# A nanobody on cytosine deaminase, side chain by side chain

The surface this nanobody covers on an Agaricomycetes cytosine deaminase consists mainly of the enzyme's first helix and a neighboring β-strand, with a loop and part of another helix at one end. CDR2 rests on the first helix, CDR3 follows the strand, and framework residues meet both.

Target sequence: MESADQLGLSVAFQEAQDGYKEGGVPIGAALVRVRDGMADVLASGRNLRLQKSSATLHGETSALENAGRLPAEVYRECTMYTTLSPCSMCSGAILLYKIPRVVIGENANFKGEEELLRSRGVDVLVVDDEACKTLMARFIKEKPQEWYEDIGEMY

Starting nanobody: QVQLVESGGGLVQAGDSLRLSCAASGRTSSILATAWFRQAPGKEREFVAAIFSSDGNTYYADSVRGRFTISKDNAKNTVNLRMNSLKSEDTAIYYCAAVALRNGDDSDKRQYDNYWGQGTQVTVSS

Backbone model:
């Protein structure tokens, strides 16, 4: 685990907590440019499915949207932090921009496309963070229909 | 638009306590999070602790958990790092960093600017 990862995951987790307080799916993400141990937090975002009636604003895609338009070389220096293993939609966005590294809070509540990302050369770290696991598990227990809907499943 | 000045470094003995301060000026209401990083000779800069402005949540590197406390004094616009039970491994230049909202609100559009202080030296002799 790199030193900047603790800051990046903390920003992602704060987004997840904000999402939970809003009644939304509590998944957060942060896009961080890391150079020589220095962490430039560019943007963060959270799942806004419930808050905005959105099919596409998951945590990772929200962070990318909020970062705005970036040159290709910037993405290649970034790590994407996310509180939960990225789904196929978000993994596709990571691959599109050739973001070289993803740090995942946990994959106990959901395991997305980690194998796809690794197969395409992305450095994937799963932290197995207890706070991330606890928050997501609480939401799933409280609102299982909303969770299944967010991952395209029937409850 | 945010300036950060660290203070409080110095030479201390192992087991001692020390308090660092980070004074923020300028557009301080935009700060989402303030963090301390440190850099020992020959090593990369590493995360120490962070405090979030909205709810006061704190985060610590494992190497300092239970020994260091980060806190915010809103009246003085300072973020403090109280370092207890100091070890020789804590010797480093300590840098204050701020992650500030570029647009100045907590809407769905969170984009940031990042600011760093010049650092303050902490030396722990055994």
């Amino acid at each position: 685990m790199e030193s900047a990862d603790q800051l990046g995951l903390s920003v992602a987790f704060q987004e997840a907590q904000d999402g939970y307080k809003e009644g939304g799916v509590p998944i957060g993400a942060a896009l961080v440019r890391v150079r020589d141990g220095m962490a430039d937090v560019l943007a963060s975002g959270r799942n806004l499915r419930l808050q905005k009636s959105s099919a596409t604003l998951h945590g990772e895609t929200s962070a990318l949207e909020n970062a705005g338009r970036l040159p290709a070389e910037v993405y290649r220096e970034c790590t994407m932090y996310t509180t939960l293993s990225p789904c196929s939609m978000c993994s596709g966005a990571i691959l599109l921009y050739k973001i070289p590294r993803v740090v995942i809070g946990e994959n106990a509540n959901f395991k997305g496309e980690e194998e796809l990302l690794r197969s395409r050369g992305v450095d994937v770290l799963v932290v197995d963070d207890e706070a991330c696991k606890t928050l997501m598990a609480r939401f799933i227990k409280e609102k299982p229909q909303e969770w299944y809907e967010d991952i395209g499943e029937m409850y | 638009q945010v300036q950060l000045v660290e203070s409080g470094g110095g030479l201390v003995q192992a087991g001692d306590s020390l308090r660092l301060s980070c004074a923020a000026s300028g557009r301080t209401s935009s700060i989402l999070a303030t963090a301390w990083f440190r850099q020992a000779p020959g090593k990369e800069r590493e995360f120490v602790a962070a405090i979030f402005s909205s709810d006061g949540n704190t985060y610590y590197a494992d190497s300092v958990r239970g020994r260091f406390t980060i806190s915010k004094d809103n009246a003085k616009n300072t973020v403090n790092l109280r370092m207890n039970s100091l070890k020789s491994e804590d010797t480093a230049i300590y840098y204050c960093a701020a992650v500030a909202l570029r647009n100045g609100d907590d809407s769905d559009k969170r984009q940031y600017d990042n600011y760093w202080g010049q650092g303050t030296q902490v030396t722990v002799s055994s």

Nothing here has been measured: every structure and every effect on binding is a model's prediction. Numbering is sequential along each chain, without an antibody scheme. Each variant is built on, and compared with, the best design so far, called the working design.

## CDR3 at the end of the strand

S107P is predicted to leave affinity as it is. The binder's Ser107 has no steady contact, while proline makes a backbone hydrogen bond to the target's Arg46. That bond is apparently worth little alone, and the mutation is set aside.

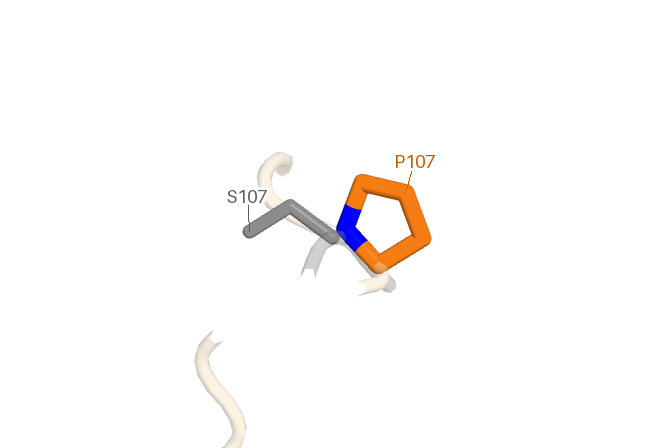
S107P, with no target residue near enough to draw; close-ups show old side chains in gray, new ones in orange and target residues in blue. Each close-up shows one of several predicted models, with close polar atoms joined by dashes; the discussion ignores those that don't recur across predictions.

## CDR2 and the first helix

The predicted outcome of F52Y, N57D, Y59F and N114R together is a large loss of binding. In the starting binder, Phe52 lies against the target's Ser10, Val11 and Gln14, while Asn57 and Tyr59 hydrogen-bond to Gln17 and Gln14. All three replacements end up nearer the target's N-terminus, without those contacts. A new salt bridge from Arg114 to the target's Asp40 does not rescue the variant.

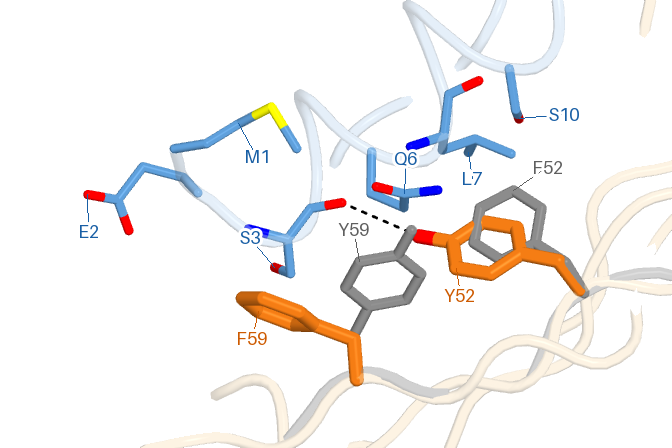
F52Y and Y59F near target Ser3, Gln6, Leu7 and Ser10, with the old binder laid onto the new pose.

With F52D alone, predicted binding decreases. Aspartate keeps none of the ring's helix contacts, and the binder's Phe37 also loses the target's Leu7. A short, charged side chain is probably a poor cover for the patch around Val11.

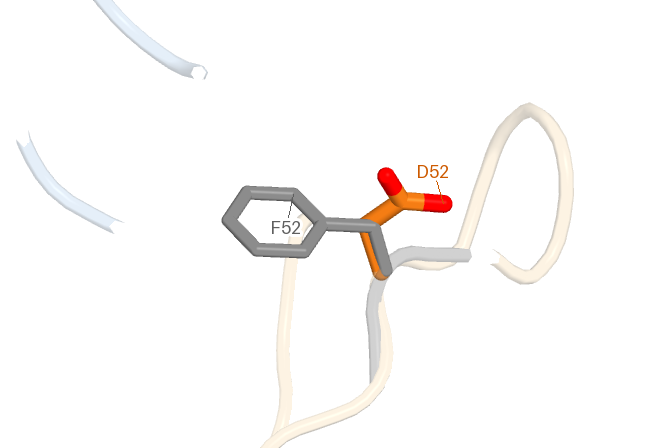
F52D, with the old binder laid onto the new pose and no target residue near enough to draw.

For F52I, Y59P, K109Q and N114D, the forecast is much worse binding. The model finds no convincing placement for this binder, so new contacts cannot be read. Two helix-facing rings are gone, but the blame cannot be divided among the four mutations.

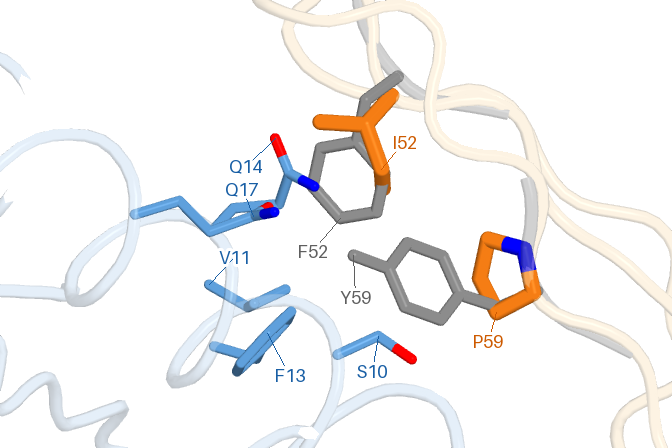
Y59P and F52I near target Ser10, Val11, Phe13, Gln14 and Gln17, with the variant laid onto the earlier pose.

## The target's loop and the helix beside it

Combining D55N, S107P, D108Y and Q111N improves predicted affinity, and this becomes the working design. Tyr108 gives up aspartate's salt bridges to the target's Arg46 and Lys52 but lies against both, along with Glu22, Leu48 and Gln51. A ring can suit the long hydrocarbon stems of such residues.

The binder's Asn55 trades a salt bridge with Lys21 for a hydrogen bond to Gln14. Asn111 touches the target's Ala43 and bonds to the backbone of Asn66 instead of Ala67, and Pro107 again bonds to Arg46. No single mutation can claim the gain.

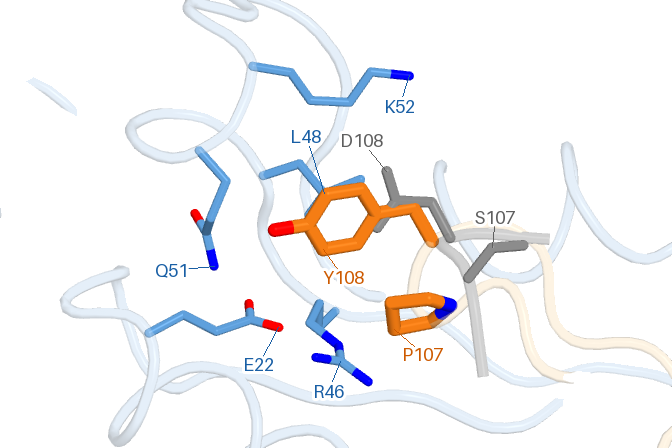
D108Y and S107P beside target Glu22, Arg46, Leu48, Gln51 and Lys52.

## CDR1 at the edge of the helix

The modelled outcome of L32Y is a gain in binding, and it joins the working design. Leucine has no steady contact, and tyrosine only grazes the target's Val11 and Gln14. A close approach between the binder's Glu44 and the target's Asp36, both negative, also disappears. These small differences do not clearly explain the gain.

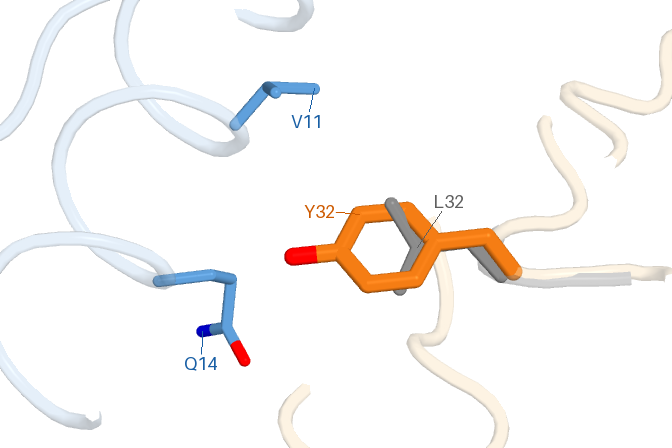
L32Y near target Val11 and Gln14.

## CDR3 along the strand and loop

V99Y brings no real change in predicted binding and is not kept. Tyrosine retains valine's contact with the target's Val41, reaches Leu7 and hydrogen-bonds to the Ala39 backbone. The binder's Asn114 meanwhile stops packing against Val41, which may offset the additions.

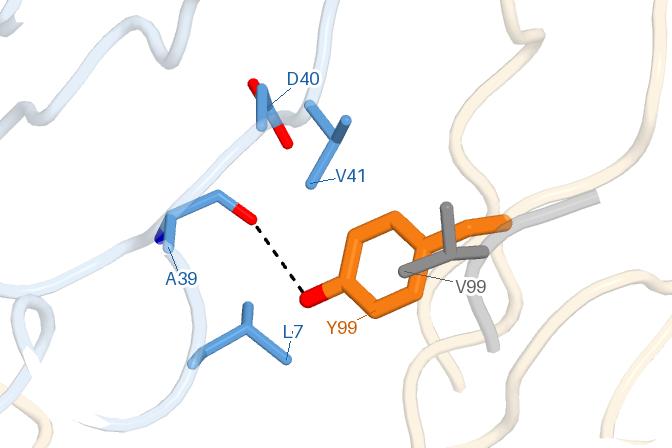
V99Y with target Leu7, Ala39, Asp40 and Val41.

Y108H is expected to bind about the same, so tyrosine stays. Histidine covers the same target residues and preserves the hydrogen bonds that Tyr108 makes in the working design, to Glu22 and, through its backbone, to Asn66. Either polar ring seems to fit.

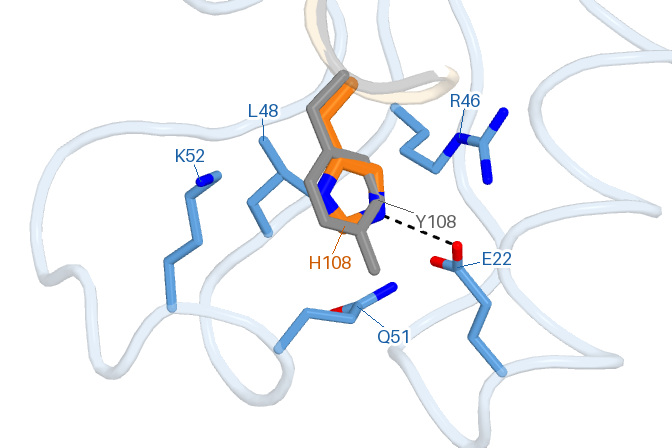
Y108H against target Glu22, Arg46, Leu48, Gln51 and Lys52.

Y112W sharply weakens predicted affinity. The binder's Tyr112 lies across the target's Val41, Ala43 and Ser44 and forms a backbone-to-backbone hydrogen bond with Leu42. Tryptophan keeps the packing and reaches Val11, but the backbone bond is lost and the binder shifts, taking Phe37 off the target's Leu7. The double ring may be too bulky to let the two backbones meet.

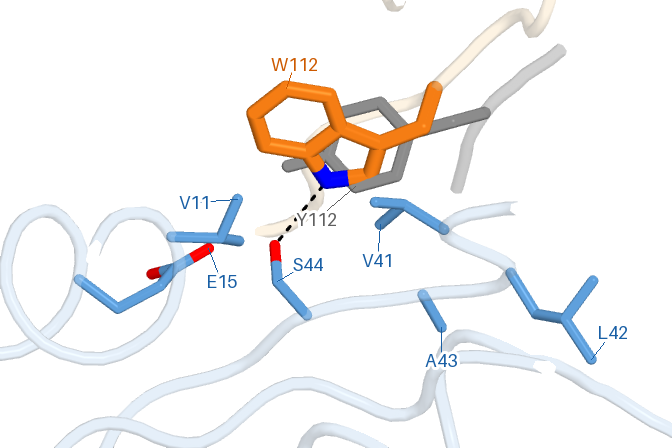
Y112W with target Val11, Glu15 and Val41 through Ser44.

The predicted result of S54A, K109N, N111R and Y112F is essentially unchanged binding, and none is adopted. Phe112 loses tyrosine's hydrogen bond to the target's Ser44 but keeps the backbone bond to Leu42, suggesting that the hydroxyl is dispensable. Arg111 leaves Ala43 to rest on the target's Asn66 and Ala67. Binder positions 54 and 109 still make little or no contact.

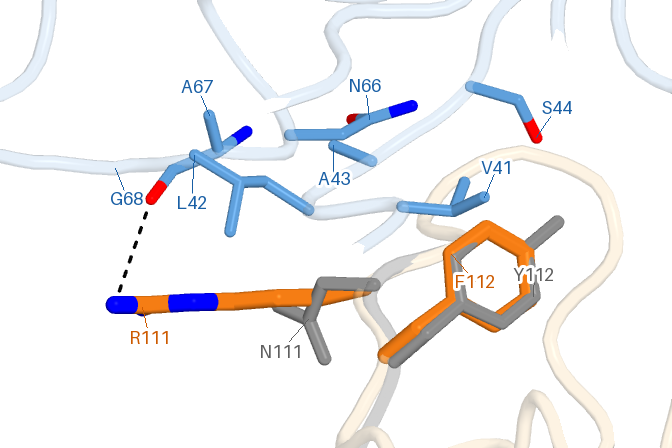
Y112F and N111R beside target Val41 through Ser44 and Asn66 through Gly68.

## The middle of the first helix

With F52L, computed binding falls. Of phenylalanine's three target partners, leucine retains only Gln14, and the binder's Asn57 and Tyr59 lose their hydrogen bonds to the helix. Being hydrophobic is apparently not enough: the flat ring may also help position its neighbors.

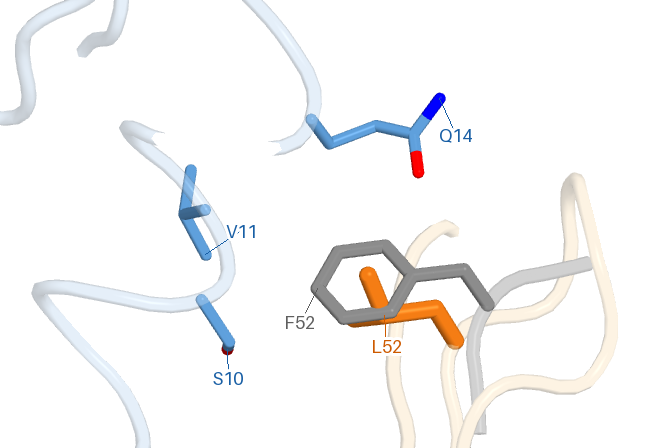
F52L facing target Ser10, Val11 and Gln14.

F52W is also predicted to bind worse. Tryptophan touches the same Ser10, Val11 and Gln14 on the target, so local contacts do not explain the loss. Farther away, the binder's Tyr108 comes off Arg46, perhaps because the larger ring subtly changes the fit.

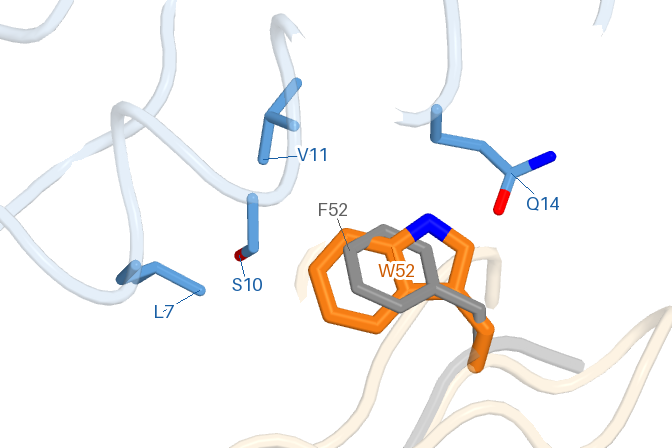
F52W facing target Leu7, Ser10, Val11 and Gln14.

## Across the helix, strand and loop

Together, Y32F, P107D, Y108D and Y112D are predicted to weaken affinity greatly. Phe32 sits more fully on the helix than tyrosine does, but none of the three aspartates holds a steady contact. The binder shifts, and its Arg110 loses salt bridges to the target's Glu15 and Asp18. Replacing rings with clustered negative charge near this acidic helix plausibly dislodges CDR3.

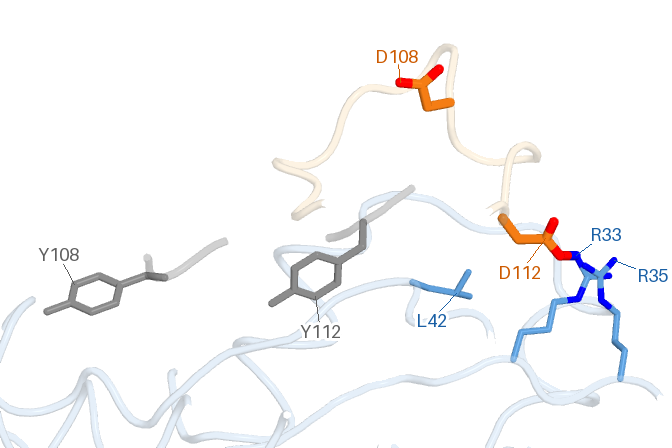
Y112D and Y108D with target Arg33, Arg35 and Leu42, the old binder laid onto the new pose.

The outcome of A33L, V99I, D105N and Y112F is no appreciable change in modelled binding, so the working design stands. Leu33 gains a contact with the target's Leu7, Ile99 covers Val41 as valine does, and position 105 stays out of contact. Phe112 again preserves the strand packing and backbone bond.

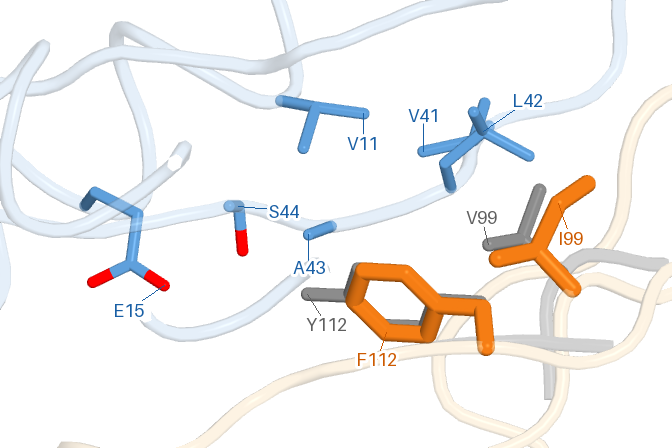
Y112F and V99I with target Val11, Glu15 and Val41 through Ser44.

For K109R, predicted binding holds level, and lysine stays. Both side chains merely brush the target's Asn66, so exchanging one positive charge for another has little to act on.

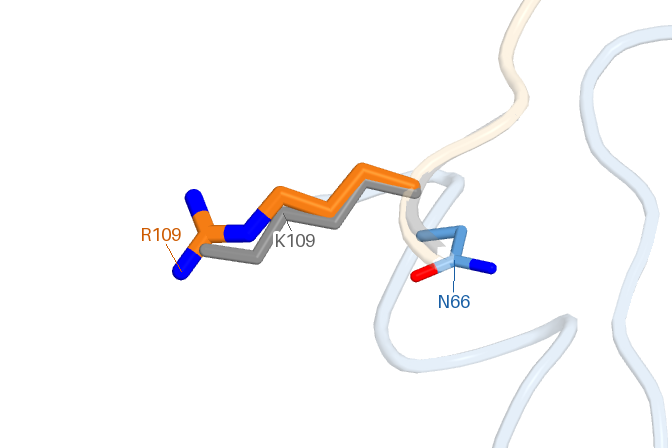
K109R near target Asn66.

Worse binding is the prediction for F52Q, P107K, Y108W and N111F. Lys107 and Trp108 preserve their predecessors' contacts. Gln52, however, hardly reaches the helix, Phe111 lacks the hydrogen bond to the target's Asn66, and the binder's Phe37 and Phe47 both leave Leu7. Losing Phe52 is a plausible cause, given the single mutations there, though this variant does not isolate it.

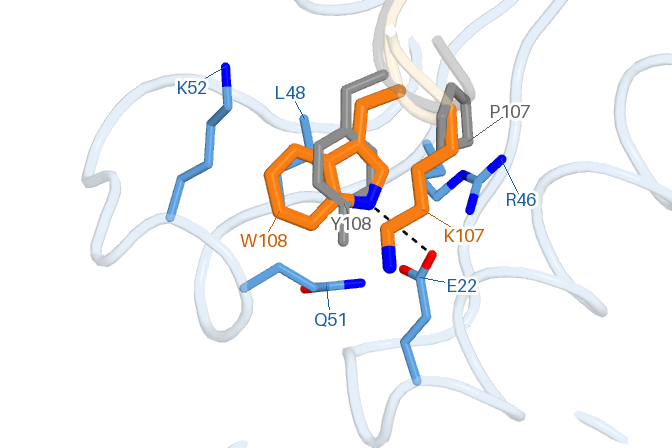
Y108W and P107K beside target Glu22, Arg46, Leu48, Gln51 and Lys52.

Combining V99I, Y108G, N111R and Y112F leaves predicted affinity about where it is, and the set is not kept. Gly108 loses all of tyrosine's contacts, and Pro107 no longer bonds to the target's Arg46. Ile99 adds the target's Leu7, Arg111 rests on Asn66 and Ala67, and Phe112 holds the Leu42 backbone bond. Either these compensate, or Tyr108 matters less than its broad footprint suggests.

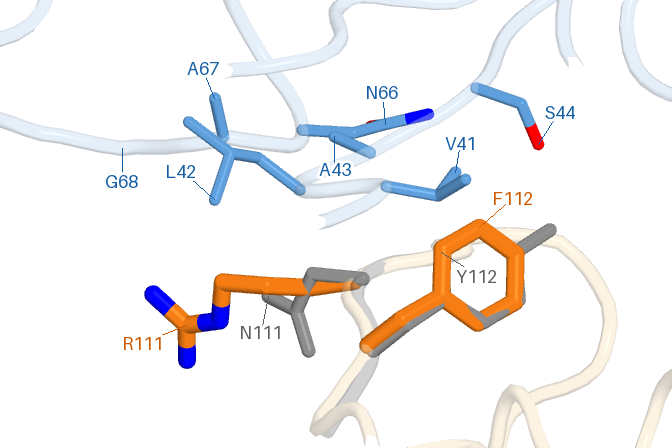
Y112F and N111R beside target Val41 through Ser44 and Asn66 through Gly68.

## What this surface asks of a binder

The best design overall carries L32Y, D55N, S107P, D108Y and Q111N. It has a confidently modelled interface and is predicted to bind far better than the starting nanobody.

Final nanobody: QVQLVESGGGLVQAGDSLRLSCAASGRTSSIYATAWFRQAPGKEREFVAAIFSSNGNTYYADSVRGRFTISKDNAKNTVNLRMNSLKSEDTAIYYCAAVALRNGDDPYKRNYDNYWGQGTQVTVSS

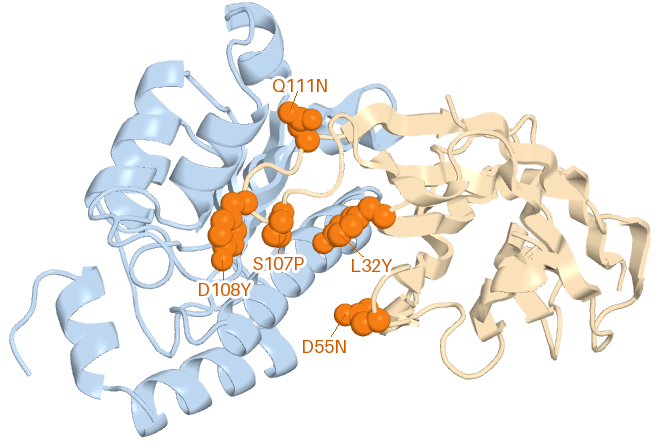
The final complex, with the target in pale blue, the binder in pale orange and the mutated side chains as orange spheres.

On the helix, the predictions favor phenylalanine at binder position 52, covering the target's Ser10, Val11 and Gln14, and tyrosine over leucine at position 32. The best design surrounds Phe52 with hydrogen-bonding side chains at 55, 57 and 59. It also keeps Phe37 and Phe47 on the target's Leu7 and Arg110 paired with Glu15 and Asp18, although those three binder residues are never mutated.

On the strand, they favor a single aromatic ring at binder position 112, tyrosine or phenylalanine, with its backbone bonded to the target's Leu42. Position 99 accepts several uncharged side chains against Val41. Tyrosine and histidine serve equally at 108, and even glycine is tolerated in one combination, while 109 and 111 also allow some variety.

The predictions argue against replacing Phe52, enlarging position 112 to tryptophan, and loading the contact face of CDR3 with aspartates. Extra contacts count for little when they come at the cost of the binder's seating on the helix and strand.